Reshaping a nanobody against a Bacteroidota response regulator

The target was a two-component system response regulator from Bacteroidota, or possibly one domain of it. The site was a helical surface with a loop beside it.

The target sequence was: MKKKLMAIDDEKSIRFILESTFKSDYDIISWDNGLDALNDLQSGNLPDLIICDIEMPQMDGFEFITQVRASGFFDDIPLIMLSGKEDSKDKVRCFETGADDYLLKPFNPKELKARISRRLKSRDMFLERFGN

The binder, a nanobody, started as: QVQLVESGGGLVQPRGSLRLSCAASGFISSFIAVSWYRQAPGKEREMVSTIVISNGDTNYSDSVKGRFTISRDNAKNTVYLHMNSLKPEDTAVYYCNALHYGKSPWGQGTQVTVSS

Numbering runs sequentially along each chain, with no antibody scheme. Nothing here was measured: every structure and every effect on binding is a prediction.

On the target, the helical part included Ser13, Phe16, Ile17, Ser20 and Lys23, and the loop ran from Pro106 to Asn108, leading into Pro109. The nanobody's CDR2 lay against the helix, CDR3 met the loop, and CDR1 reached both. Each step added mutations to the best design so far, which we'll call the template.

We began with S35Y/G102I. The binder's Ser35, in CDR1, only grazed target Ser13, and Gly102, in CDR3, only grazed Pro106. Due to this pair, the predicted interaction was severely undermined. No reliable bound arrangement emerged, and the template stayed. Both mutations added bulk, so crowding was plausible, though we couldn't say at which position.

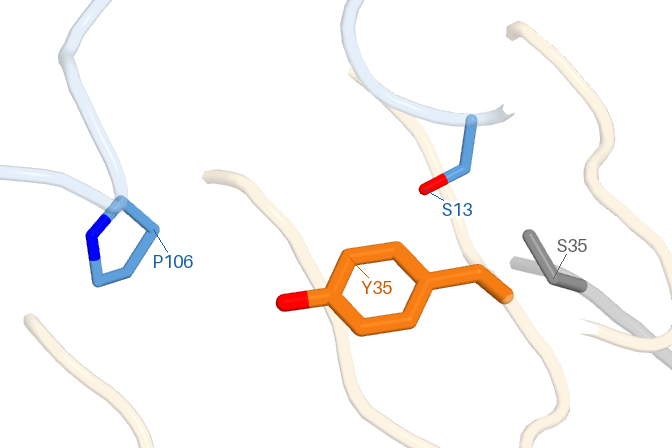
S35Y is shown with target Ser13 and Pro106, the old side chain in gray, the new one in orange and target residues in blue. Each close-up shows one of several predicted models, with close polar atoms joined by dashes; some don't hold up in repeat predictions, and the text doesn't count them.

Next came A33R/N59K. Ala33 in CDR1 had rested on the target's Ile17, and Asn59 in CDR2 on its Phe16. Scoring the pair suggested far poorer binding to the target. The complex could not be modelled with confidence, and both were dropped. Long, charged side chains may have been poor partners for these hydrophobic residues.

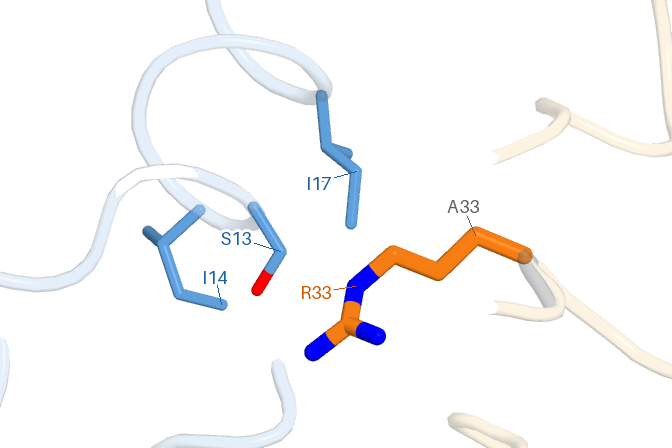
A33R is shown with target Ser13, Ile14 and Ile17, the variant laid onto the earlier design's pose.

In S30N/H100Q, the binder's Ser30 in CDR1 had no lasting contact with the target, and His100 in CDR3 just brushed Pro106. This variant's predicted affinity was roughly maintained, and the template stood. Asn30 stayed clear of the target and Gln100 brushed the same proline, so these polar swaps probably had little to gain or lose.

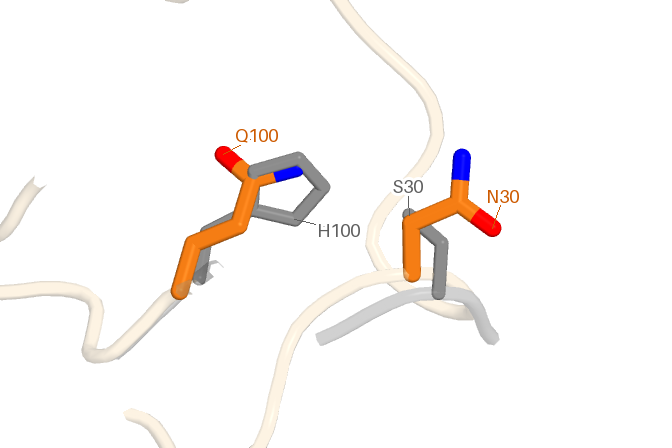
H100Q and S30N are shown, with no target residue close enough to be drawn.

T50S/N55E changed CDR2, where Thr50 sat against target Phe16 and Asn55 hydrogen-bonded to Ser20. Following these mutations, modelled binding was sharply reduced. With no dependable pose, neither was kept. Serine lacks threonine's methyl group, while glutamate is longer than asparagine and cannot donate the same hydrogen bond. Either difference could have mattered.

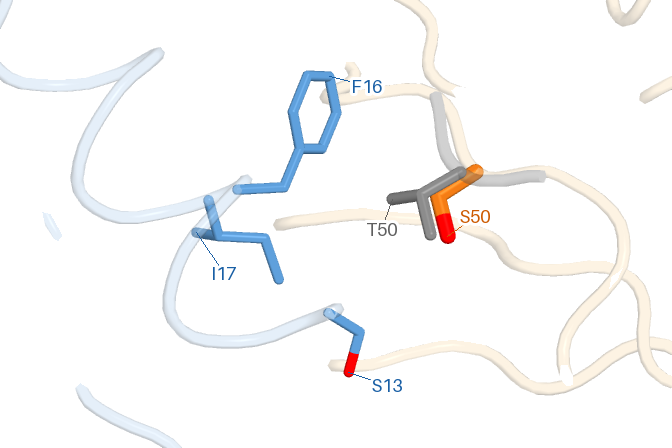
T50S is shown with target Ser13, Phe16 and Ile17.

Then came S35Y/K103F, replacing the serine that skimmed target Ser13 and a CDR3 lysine that skimmed Pro106. The short version: likely much worse binding. No convincing complex formed, and the template was retained. Tyr35 had now appeared in two such variants, which hinted at too little room for a ring there, although it was never tested alone.

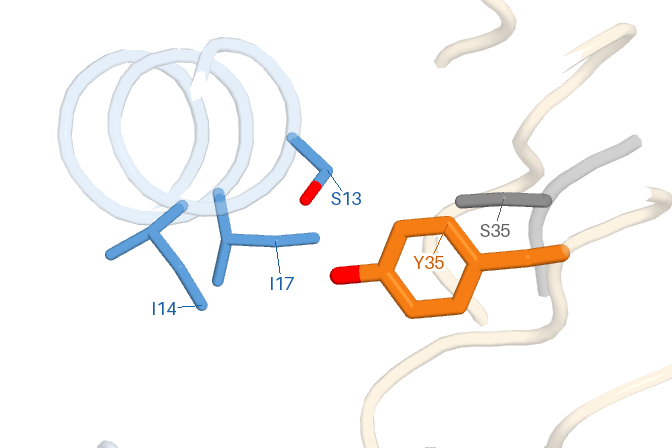
S35Y is shown with target Ser13, Ile14 and Ile17.

For I32R/T50Q, the outgoing residues were Ile32 in CDR1, which leaned on target Pro109, and Thr50, against Phe16. Carrying these, the modelled complex appeared far less stable than the template's. Its geometry was uncertain, and the pair was set aside. Both mutations put longer, more polar side chains against nonpolar rings, a possible mismatch.

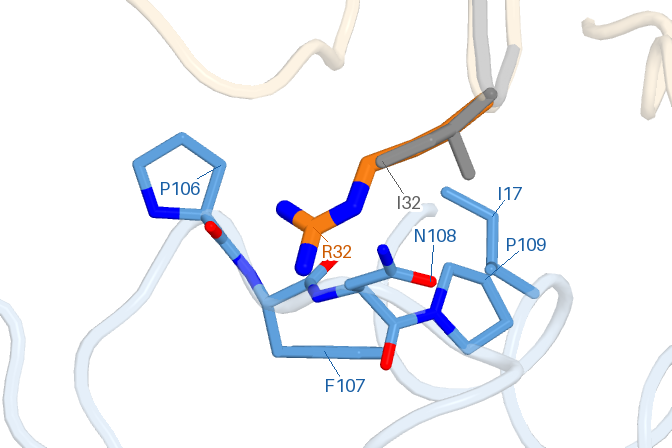
I32R is shown with target Ile17 and Pro106 through Pro109, the variant laid onto the earlier design's pose.

A33N/N59T returned to the binder's alanine on target Ile17 and its asparagine on Phe16. Due to these mutations, the computed interaction was badly undermined. Again no pose could be trusted, and the starting design remained the template. Neither mutation added charge, so size or shape may also have mattered at one or both positions.

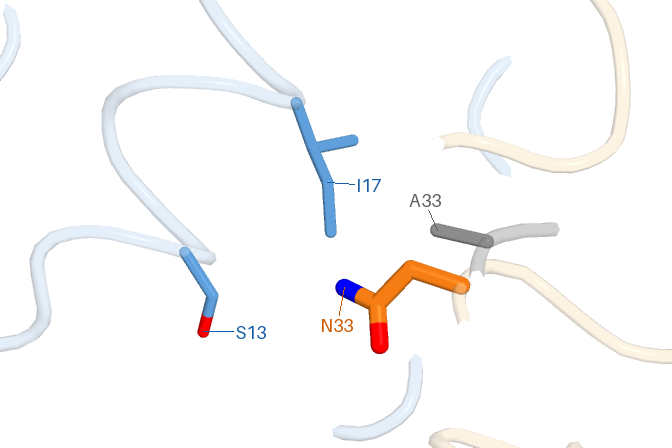
A33N is shown with target Ser13 and Ile17.

Y101D was a single mutation in CDR3, replacing a tyrosine that lay against the target's Asn108. Scoring it suggested better binding, and it became the template. Yet Asp101 made no consistent contact with the target, so the contacts did not explain the gain. Perhaps the smaller, charged side chain suited the conformation of CDR3.

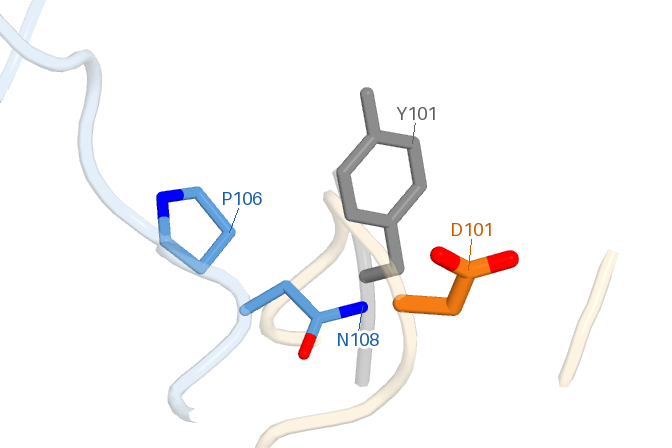
Y101D is shown with target Pro106 and Asn108.

On that template came S104L, at a CDR3 serine nestled against target Pro106. The variant's predicted affinity decreased, and the serine stayed. Leu104 held no steady contact with the target. Leucine can pair well with proline, but in this version of CDR3 it apparently wasn't positioned to do so.

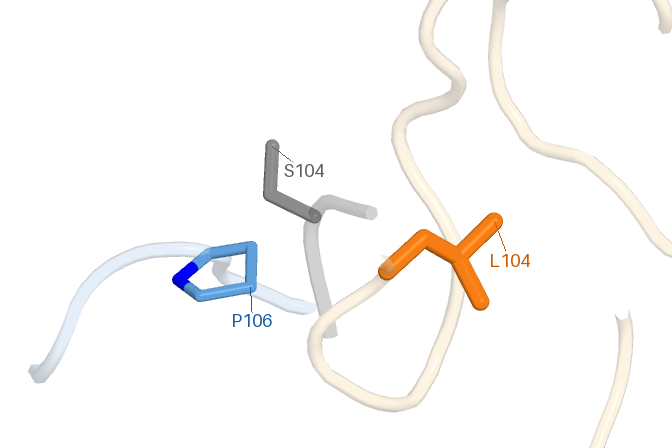
S104L is shown with target Pro106.

The next step was D57S/G102H. Asp57 in CDR2 lay against target Phe16 and Ser20, hydrogen-bonded to Ser20 and formed a salt bridge with Lys23, while Gly102 barely reached Pro106. Following the pair, predicted binding was greatly reduced. No credible pose was found, and both were discarded. Serine cannot form that salt bridge, making D57S the natural suspect, but the histidine could have contributed.

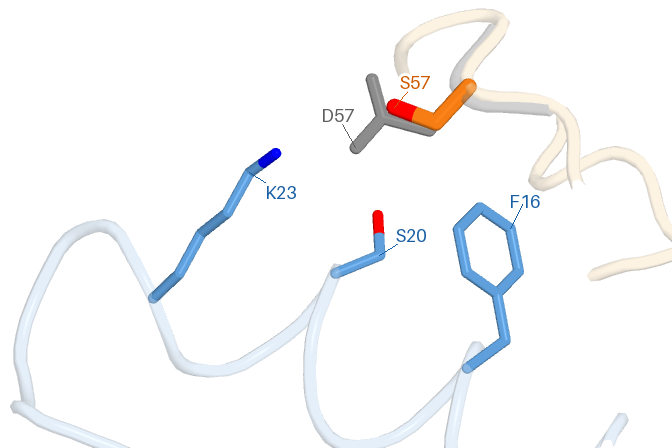
D57S is shown with target Phe16, Ser20 and Lys23.

G102K/K103E altered neighbouring CDR3 residues, each in only glancing contact with target Pro106. In short, binding was likely better, and both mutations joined the template. Lys102 formed a salt bridge with the target's Glu111, while Glu103 still only grazed Pro106. Elsewhere, the binder's Asp101 gained a hydrogen bond to Asn108, Ile32 settled against that same asparagine, and Leu99 lost its packing on Pro106. CDR3 seemed to have shifted, and the gain could have come from the salt bridge, the new grip on Asn108, or both.

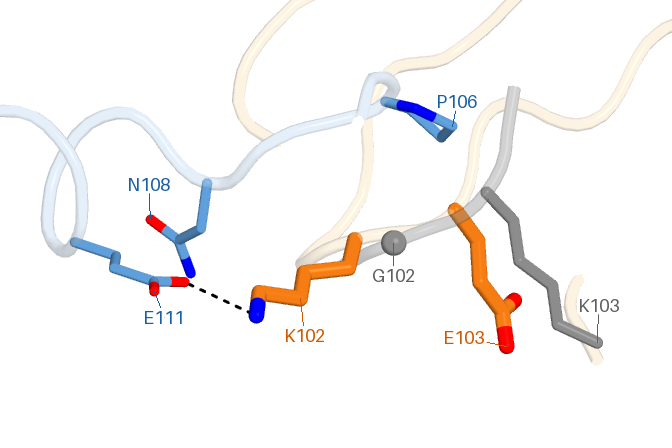
G102K and K103E are shown with target Pro106, Asn108 and Glu111.

K102T/S104L then replaced the lysine paired with target Glu111 and the serine resting on Pro106. Carrying both, the modelled complex appeared more stable than the template's, and this variant took over. Thr102 gave up the salt bridge and lightly touched Pro106, Phe107 and Asn108, while Leu104 now packed against Pro106. So the salt bridge looked dispensable. And since S104L had hurt the prediction earlier, its effect probably depended on the residues at 102 and 103, though neither mutation here could be credited alone.

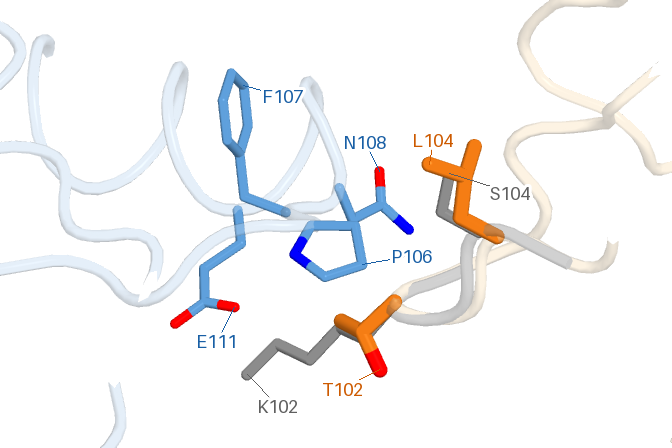
K102T and S104L are shown with target Pro106, Phe107, Asn108 and Glu111.

Back in CDR2, T50A/T58L changed the threonine packed against target Phe16 and another that merely brushed it. With these mutations, the predicted interaction was essentially undisturbed, and the template was unchanged. Ala50 still packed on the ring, and Leu58 still only brushed it. Position 50 therefore seemed to tolerate a smaller side chain, which turned suspicion in the earlier T50S/N55E step toward Glu55.

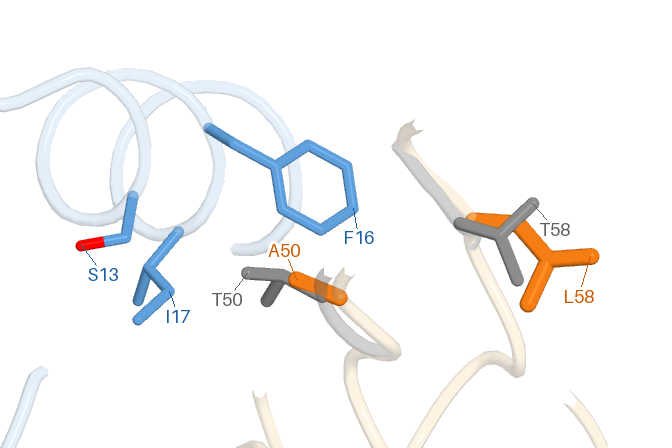
T50A and T58L are shown with target Ser13, Phe16 and Ile17.

D101S replaced the CDR3 aspartate that hydrogen-bonded to the target's Asn108. Scoring it suggested far poorer binding, so the aspartate stayed. Ser101 lost the bond and only skimmed Pro106. The binder's Leu99 gained packing on Ile17 and Pro106, but Ile32 lost its hold on Asn108, Val52 on Ser20, and Leu104 on Pro106. Small size alone was evidently not enough at 101. Aspartate's charge or reach may have helped organize CDR3, consistent with its benefit even before the hydrogen bond appeared.

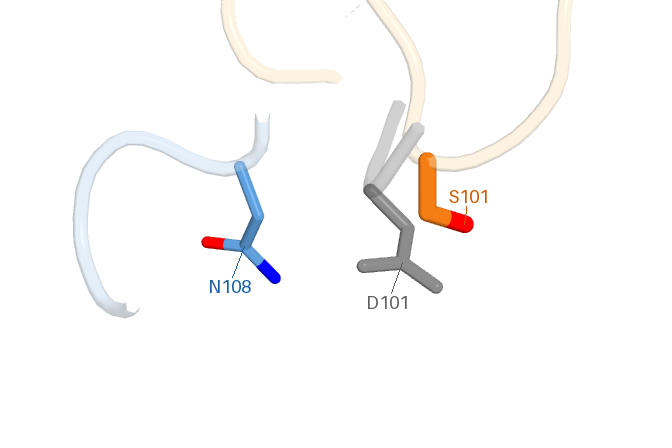
D101S is shown with target Asn108.

N55S/L99T changed the CDR2 asparagine bonded to target Ser20 and a CDR3 leucine loosely touching Ile17, Pro106, Phe107 and Pro109. This variant's predicted affinity decreased steeply. It gave no reliable pose and was not kept. Serine may have been too short to keep the bond, or threonine too small to fill the leucine's space. Both variants lacking Asn55 had fared badly, but each carried a second mutation.

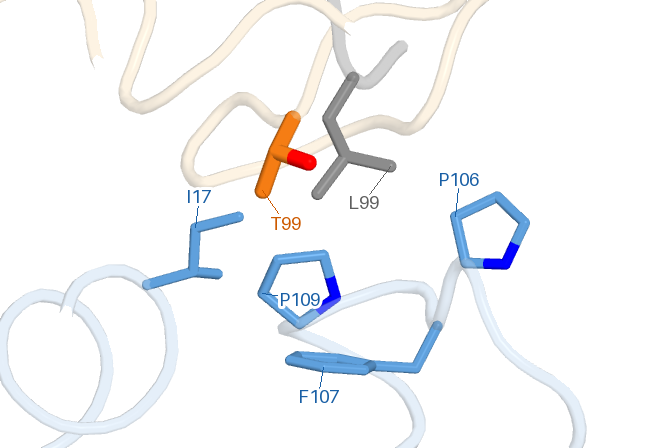
L99T is shown with target Ile17, Pro106, Phe107 and Pro109.

The best design overall was thus the template from the K102T/S104L step, which differed from the start by Y101D/G102T/K103E/S104L, all in CDR3. It was predicted to bind far better than the starting nanobody, with moderate confidence in the modelled interface.

Its sequence was: QVQLVESGGGLVQPRGSLRLSCAASGFISSFIAVSWYRQAPGKEREMVSTIVISNGDTNYSDSVKGRFTISRDNAKNTVYLHMNSLKPEDTAVYYCNALHDTELPWGQGTQVTVSS

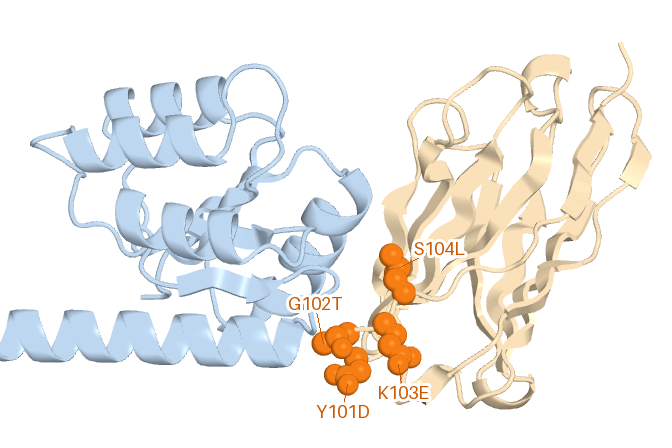
The whole final complex is shown with the target in pale blue, the binder in pale orange and the side chains that differ from the start as orange spheres.

So what did this target want? Along its helix, the predictions favored compact binder side chains against the hydrophobic patch: Ala33 on Ile17, threonine or alanine at 50 on Phe16, and Val52 across both, with Asn59 also meeting Phe16. Around that patch they favored keeping polar partners, Asn55 and Asp57 for Ser20, with the aspartate's negative charge facing Lys23. The binder's framework helped too, with Tyr37 and Met47 at target Ser13 and a backbone hydrogen bond from Tyr60 to Lys12.

At the target's loop, the predictions favored hydrophobic Ile32 against Asn108 and Pro109, and most clearly aspartate at 101, which ended up bonded to Asn108. Leu104 on Pro106 was favored only in company with Thr102 and Glu103. They argued against serine at 101 and, more tentatively because those mutations came in pairs, against a bulky ring at 35, long polar or charged side chains at 32, 33, 50 and 59, and giving up Asn55 or Asp57.